# Tuning an antibody Fv against a ribonucleotide reductase ATP-cone domain

The target was the ATP-cone domain of the vitamin B12-dependent ribonucleoside-diphosphate reductase from Mycobacterium tuberculosis.

Target sequence: AKVRRRDGTLVPFDIARIEAAVTRAAREVACDDPDMPGTVAKAVADALGRGIAPVEDIQDCVEARLGEAGLDDVARVYIIYRQRRAELR

Starting Fv, numbered sequentially along each chain: VH: QVQLVQSGAEVKKPGSSVKVSCKASGYIFGLYQIHWVRQAPGQGLEWMGIIAPIIDRAYYNQRFKGRVTITADESTSTAYMELSSLRSEDTAVYYCAREDPDGIALAYWGQGTLVTVSS VL: DIVMTQTPLSLSVTPGQPASISCRSSQSLVTDSGNTYLHWYLQKPGQSPQLLIYKASNRASGVPDRFSGSGSGTDFTLKISRVEAEDVGVYYCMQDFRRVYTFGQGTKLEIK

Backbone model:
């Protein structure tokens, strides 16, 4: 899969980048499952399939997979950081 | 050029408290976690806790039994670590450290603050 | 807590010779996705620790290629192919796999 960034450029989907972002979010809550970020990142990759996805669709997908896994506290932190990055733009 | 600049050395009496500051620059303070680590003279490194400045939430190593409080002030881009009920065993250099985007907890370090606890 | 055990605790090395430091963890530091939460730090005399190797085998920015890391699971190794005078200090392994994050005891490297 490819990702369309906000500036219009296309980059390869990077599952490791998703995993790292979820890892960082999990550290801010009482989530201490070291395998969870990789599991979520894989679920995101599977849901996106092939083709081109806007970066915002990828972020929406991360949040949805966290919600489905019952990780609402992690999802909330992820949303806060996503929102704060958007404010910088 | 991420920089973490800590407050100066302190001499304290047993039973008192110390508050060490860590002023961040070169990045947007609220986007990265800050950790605190200490090192007693001639000893190894000990993780004390973490603050997420954007949500003002901290988690602690329970070895300190509620004596440590970690806070952040986003308006001044400064993290703080306060250690109360000081004992001589708390004599150490105290470090702040910042995480990185690749998920490494302790990627960038402050210069350290020596806290000496003696009567 | 995850216990991190370094061996040796002290090394004395002739300049230009190799050095090797072992770190063992009380439980695996590798996720199902293959991500390894083991890092190496160098604390030079009078300085703060600095990140040297991250995720077992990746050199941090600015770290010379004479430093390499390897290992998986519970056994990890830091190697210096040719020790130089500026490599003097204490080397720590560290895990951020699970809270409470923990360090090895440190390995002091000195020049003979």
């Amino acid at each position: 899969a490819k990702v369309r960034r906000r500036d219009g450029t296309l980059v390869p989907f990077d599952i490791a980048r998703i995993e790292a972002a979820v890892t960082r979010a999990a550290r801010e809550v009482a989530c201490d499952d070291p395998d969870m970020p990789g599991t979520v990142a894989k679920a995101v990759a599977d849901a996106l399939g092939r083709g081109i996805a806007p970066v915002e669709d990828i972020q929406d997908c991360v949040e949805a997979r966290l919600g489905e896994a019952g990780l609402d506290d992690v999802a909330r932190v992820y949303i806060i950081y996503r929102q704060r990055r958007a404010e910088l733009r | 050029q991420v920089q973490l600049v800590q407050s100066g050395a302190e001499v304290k009496k047993p039973g008192s408290s110390v508050k060490v500051s860590c002023k961040a620059s070169g990045y947007i303070f609220g986007l990265y976690q800050i950790h605190w680590v200490r090192q007693a003279p001639g000893q190894g490194l000990e993780w004390m806790g973490i603050i997420a400045p954007i949500i003002d939430r901290a988690y602690y190593n329970q070895r300190f039994k509620g004596r440590v409080t970690i806070t952040a002030d986003e308006s001044t881009s400064t993290a703080y670590m306060e250690l109360s009920s000081l004992r001589s065993e708390d004599t150490a250099v105290y470090y702040c450290a910042r995480e990185d985007p690749d998920g490494i907890a302790l990627a960038y370090w402050g210069q350290g603050t020596l806290v000496t606890v003696s009567s | 807590d995850i216990v991190m055990t370094q061996t040796p605790l002290s090394l004395s090395v002739t300049p230009g010779q190799p050095a090797s430091i072992s770190c063992r963890s009380s439980q695996s530091l590798v996720t199902d996705s293959g991500n390894t939460y083991l890092h190496w730090y160098l604390q030079k005399p009078g300085q703060s620790p600095q990140l040297l190797i991250y995720k077992a085998s990746n050199r941090a920015s600015g770290v010379p290629d004479r430093f390499s890391g390897s290992g998986s699971g519970t056994d990890f190794t830091l190697k210096i192919s040719r020790v130089e005078a500026e490599d003097v200090g204490v080397y720590y392994c560290m895990q951020d796999f699970r809270r409470v994050y923990t360090f090895g005891q440190g390995t002091k490297l000195e020049i003979k």

Every structure, and every judgment of whether binding rose, fell or held steady, was computed rather than measured.

## CDR-H3 and CDR-L1

The first variant carried VH I104->L in CDR-H3, where the isoleucine only grazed target R27. The replacement was predicted to weaken binding, so the starting design remained the parent, the best design so far and the basis of the next variant. Leucine lay against target T23, R24 and R27, but the hydrogen bonds from the VH G103 backbone to target R27 and from VL Y37 to target T23 disappeared. Its different branching probably added packing at the expense of neighboring polar contacts.

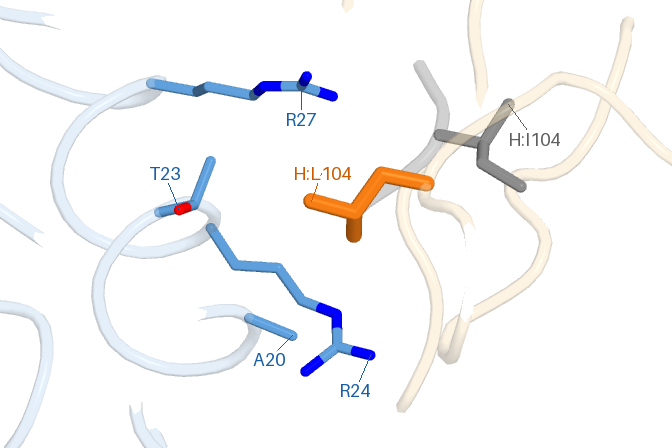
VH I104->L beside target A20, T23, R24 and R27, with the old side chain gray, the new one orange and target residues blue. Only one of the repeated predictions is pictured each time, with dashes for its possible hydrogen bonds; some don't hold up in repeat predictions, and the text doesn't count them.

VH I104->L/VL D32->N paired that leucine with a replacement in CDR-L1, whose aspartate made a backbone hydrogen bond to target D35 while bringing two negative charges together. Predicted binding was about the same as the parent's, and the pair was not kept. Asparagine held on to target D35 and added a hydrogen bond to target T39. Since leucine alone had been unfavorable, the asparagine seemed to offset its cost.

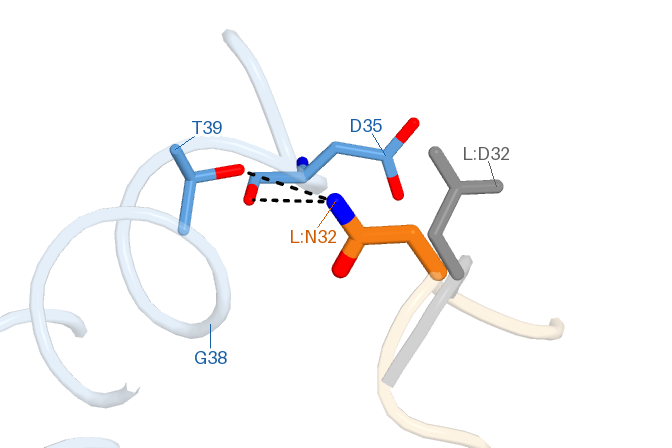
VL D32->N with target D35, G38 and T39.

## Around target R24, R27 and E28

Next came VH Q33->E/VH G103->Y. The CDR-H1 glutamine hydrogen-bonded to target E28 and the backbone of target R24, while the CDR-H3 glycine used its backbone to bond to target R27. This variant was far less likely to bind, by the model, and yielded no reliable structure of the complex. Glutamate may have repelled target E28, or tyrosine may not have fitted where glycine did; the two effects could not be separated.

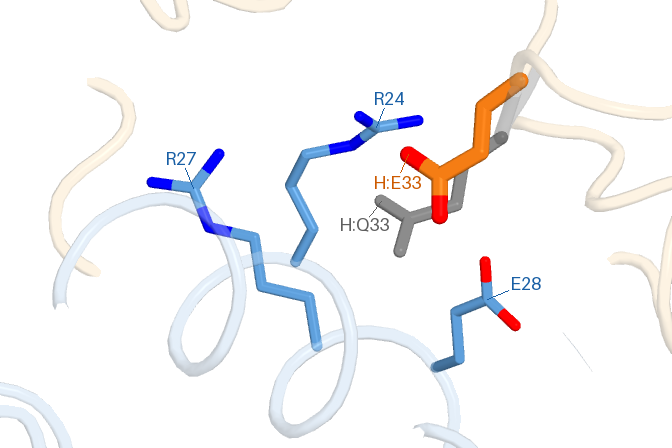
VH Q33->E with target R24, R27 and E28.

## The VL loops around target P34 and the CDR-H2 edge

VL R98->M replaced a CDR-L3 arginine that formed a salt bridge with target D32, bonded to its backbone and rested against target P34. Predicted binding was much weaker, and the Fv could not be placed with confidence. Methionine is long but uncharged and cannot donate a side-chain hydrogen bond, which suggested that packing alone was insufficient here.

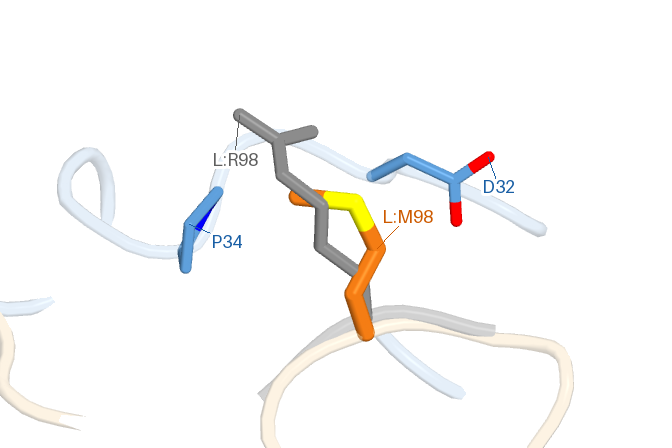
VL R98->M with target D32 and P34.

In CDR-L1, VL T31->S removed a methyl group from a threonine that leaned on target P34. The variant was far inferior by the score. Serine hydrogen-bonded to target E19 but gave up the proline contact. The backbone bond from VL D32 to target D35 also went, as did the packing of VL Y37 against target T23. The methyl group probably helped seat the whole loop.

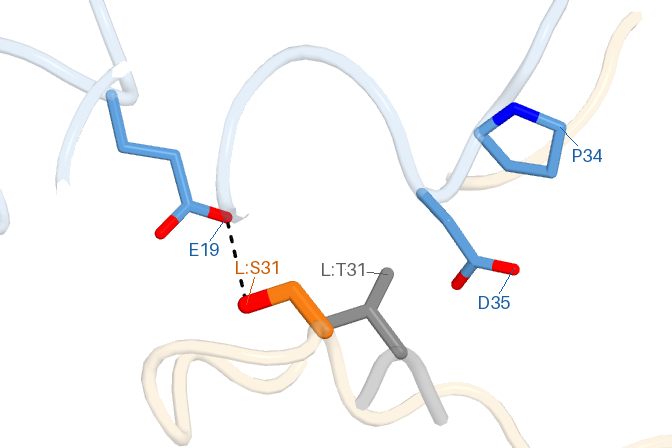
VL T31->S with target E19, P34 and D35.

VL T31->I exchanged the same threonine, next to target P34, for a larger nonpolar residue. This was predicted to weaken binding greatly, and no dependable pose emerged. Isoleucine keeps the branching but loses the hydroxyl. Taken with serine, it suggested that the site needed threonine's particular combination of size and polarity.

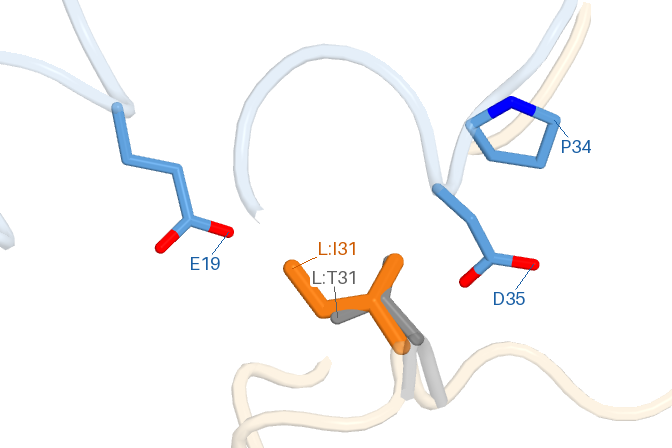
VL T31->I laid onto the parent's pose, with target E19, P34 and D35.

VH Y59->F/VL T31->L again replaced the threonine at target P34, along with a CDR-H2 tyrosine that covered target E28 and V29 and bonded to the backbones of target E28 and A30. By the model, the variant was much less likely to bind, and its placement was uncertain. Each replacement removed a hydroxyl. Given the earlier results at VL T31, leucine could have sufficed, so the cost of phenylalanine remained unknown.

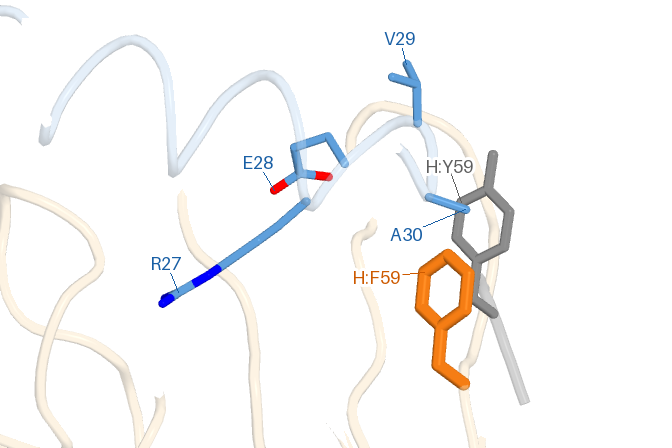
VH Y59->F with target R27, E28, V29 and A30.

In VH R57->L/VL F97->N, the CDR-H2 arginine had only brushed target E28 and V29, whereas the CDR-L3 phenylalanine lay against target P34. Predicted binding was far weaker, with no trustworthy structure to inspect. Aromatic rings pack well against proline, so losing the phenylalanine was a plausible cause, although neither replacement was tested alone.

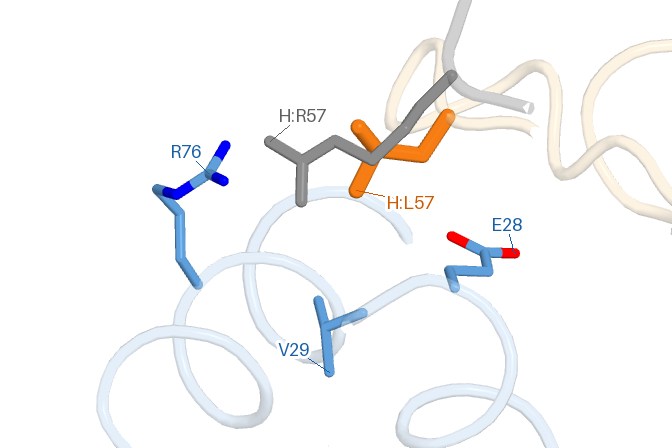
VH R57->L laid onto the parent's pose, with target E28, V29 and R76.

## Charges at target R24, D35 and R27

VH E99->Q neutralized a CDR-H3 glutamate that packed against target R24 and formed a salt bridge with it. The replacement was predicted to weaken binding sharply. Glutamine left that arginine and merely skimmed target R27, and VH Q33 lost its packing against target E28. Because glutamate and glutamine are nearly the same size, the charge was probably what mattered.

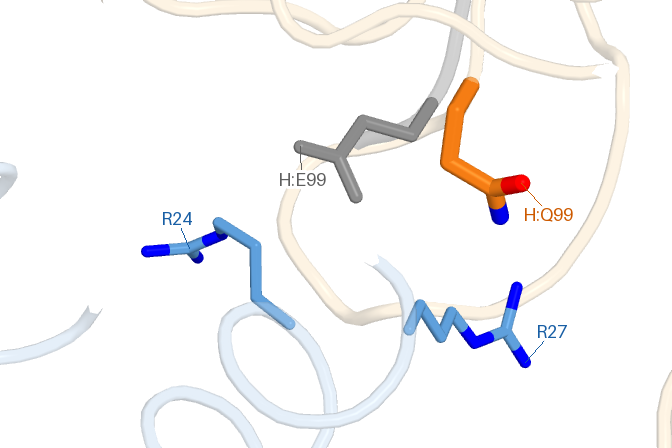
VH E99->Q with target R24 and R27.

VL D32->N was then made alone, still on the starting design, replacing the aspartate that sat close to target D35. Predicted binding was stronger, and this variant became the parent. Asparagine kept the packing and backbone hydrogen bond with target D35 and gained a hydrogen bond to target T39. The amide probably relieved charge repulsion while preserving the shape that fitted there.

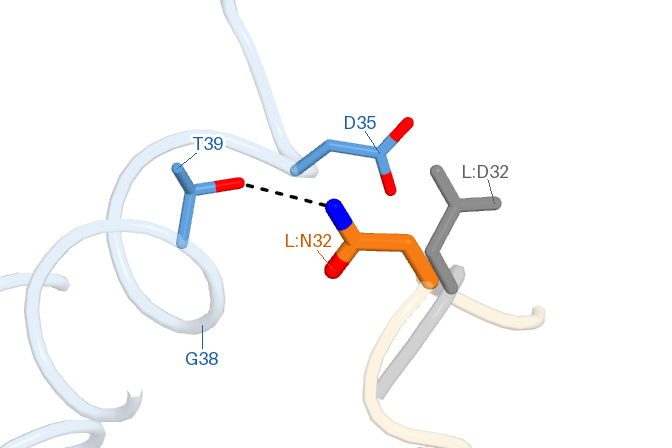
VL D32->N beside target D35, G38 and T39.

VH G30->I/VH P101->E altered two lightly engaged positions: the CDR-H1 glycine just reached target Y81, and the CDR-H3 proline just reached target A20 and R24. The variant was inferior to the new parent by the score and was dropped. Isoleucine packed against target R84, but glutamate formed no salt bridge with target R24. VH Q33 lost its hydrogen bonds to target R24 and E28, and VH E99 its packing against target R24. Glycine and proline both shape loops, so either replacement could have disturbed these neighbors.

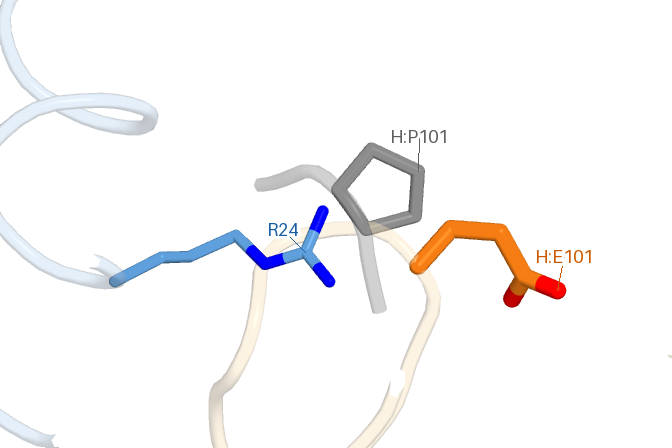
VH P101->E with target R24.

VL D96->E/VL Y101->D changed two CDR-L3 partners of target R27. The aspartate supplied a salt bridge and a backbone hydrogen bond, and the tyrosine a further hydrogen bond. The model rated the pair far less likely to bind and settled on no convincing complex. Extra negative charge near an arginine was evidently not enough. Lengthening one side chain or shortening the other may have spoiled the geometry.

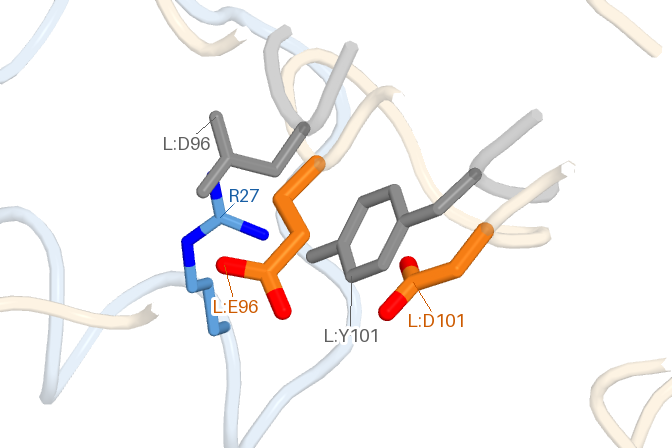
VL D96->E/VL Y101->D with target R27.

## CDR-H2 and the rim of CDR-L1

VH A52->K put lysine in place of a CDR-H2 alanine that sat against target E28. Predicted binding was much weaker. Lysine bonded to the backbones of target R27 and E28 without forming a salt bridge. Meanwhile, VH Y59 lost its packing against target E28 and V29 and its bond to target A30, suggesting that the long side chain had crowded it out.

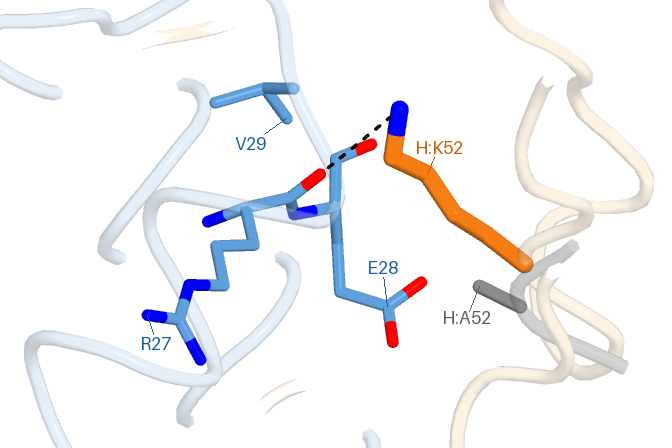
VH A52->K with target R27, E28 and V29.

VH I54->L/VL N35->V replaced a CDR-H2 isoleucine nestled against target I80, Y81 and R84, and a CDR-L1 asparagine hydrogen-bonded to target E19. The pair was predicted to strengthen binding, and both replacements joined VL D32->N in the parent. Leucine kept the same packing partners, while valine gave up the hydrogen bond and scarcely reached target E19. Elsewhere, VH R57 bonded to the backbone of target E28, and VL D96 and VL R98 packed against target R27 and D32, respectively. A subtle resettling of the interface may have helped, but the contacts did not show which replacement was responsible.

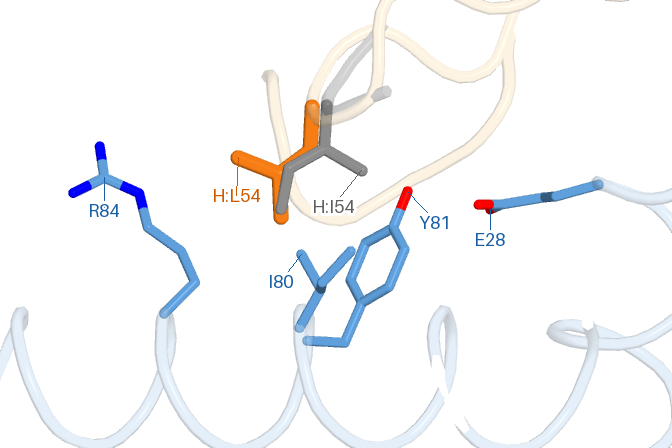
VH I54->L with target E28, I80, Y81 and R84.

On this parent, VH A52->K was tried again, with the alanine still lying against target E28. The variant was far inferior by the score, and this time no reliable pose was found. Lysine had fared badly in both backgrounds, consistent with too little room at this position.

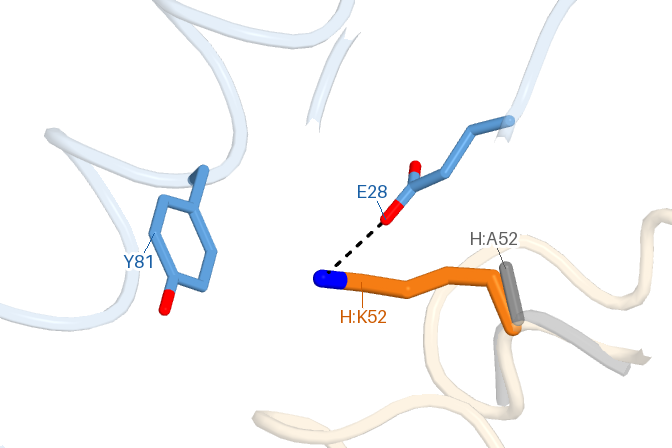
VH A52->K with target E28 and Y81.

## CDR-H1 and the edge of CDR-H3

VH L31->F/VH D102->E enlarged two side chains. The CDR-H1 leucine contacted target Y81, R84 and R85 and bonded through its backbone to target R24; the CDR-H3 aspartate hardly touched target A20. Predicted binding was essentially unchanged, and the parent was retained. Phenylalanine preserved the leucine's contacts and also reached target L88, while glutamate stayed peripheral. Both sites appeared tolerant, although opposing effects could have cancelled.

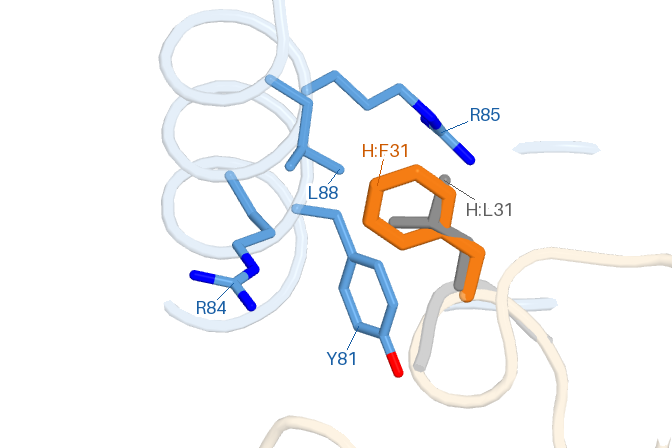
VH L31->F with target Y81, R84, R85 and L88.

## The whole interface

The best design carried VH I54->L/VL D32->N/VL N35->V, and its predicted binding was stronger than that of the starting Fv.

Its sequence: VH: QVQLVQSGAEVKKPGSSVKVSCKASGYIFGLYQIHWVRQAPGQGLEWMGIIAPLIDRAYYNQRFKGRVTITADESTSTAYMELSSLRSEDTAVYYCAREDPDGIALAYWGQGTLVTVSS VL: DIVMTQTPLSLSVTPGQPASISCRSSQSLVTNSGVTYLHWYLQKPGQSPQLLIYKASNRASGVPDRFSGSGSGTDFTLKISRVEAEDVGVYYCMQDFRRVYTFGQGTKLEIK

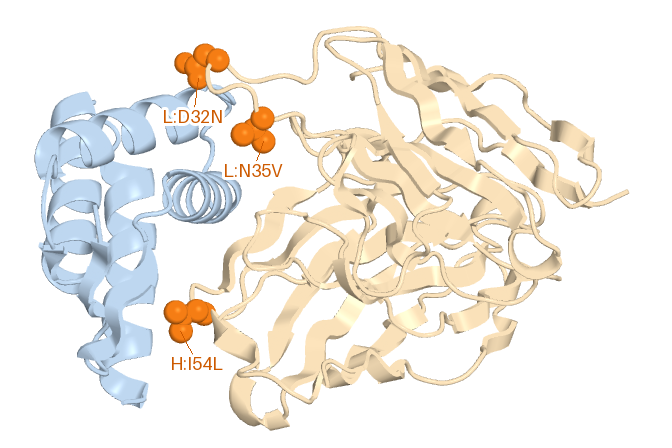
The final complex, with the target pale blue, the binder pale orange and the side chains that differ from the start as orange spheres.

The predictions favored a binder that matched this target's charges site by site. The clearest cases were an acid at VH 99 for target R24, arginine at VL 98 for target D32, and a neutral amide at VL 32 beside target D35. Around target R27, they favored keeping VL D96 and VL Y101, although these were only changed together.

Shape also counted. The model preferred threonine at VL 31, near target P34, and the small alanine at VH 52, against target E28. Nonpolar side chains at VH 31 and VH 54 covered the target helix around Y81 and R84, with some apparent freedom of shape. VH Q33, VH Y59 and VL F97 made contacts that seemed worth preserving, on the weaker evidence of paired replacements, whereas the hydrogen bond from VL 35 to target E19 appeared dispensable.

The predictions argued against neutralizing salt bridges, leaving an acid beside a target acid, and forcing a long side chain into a tight site. New contacts alone were a poor guide, since several variants gained some, lost established ones nearby, and had weaker predicted binding.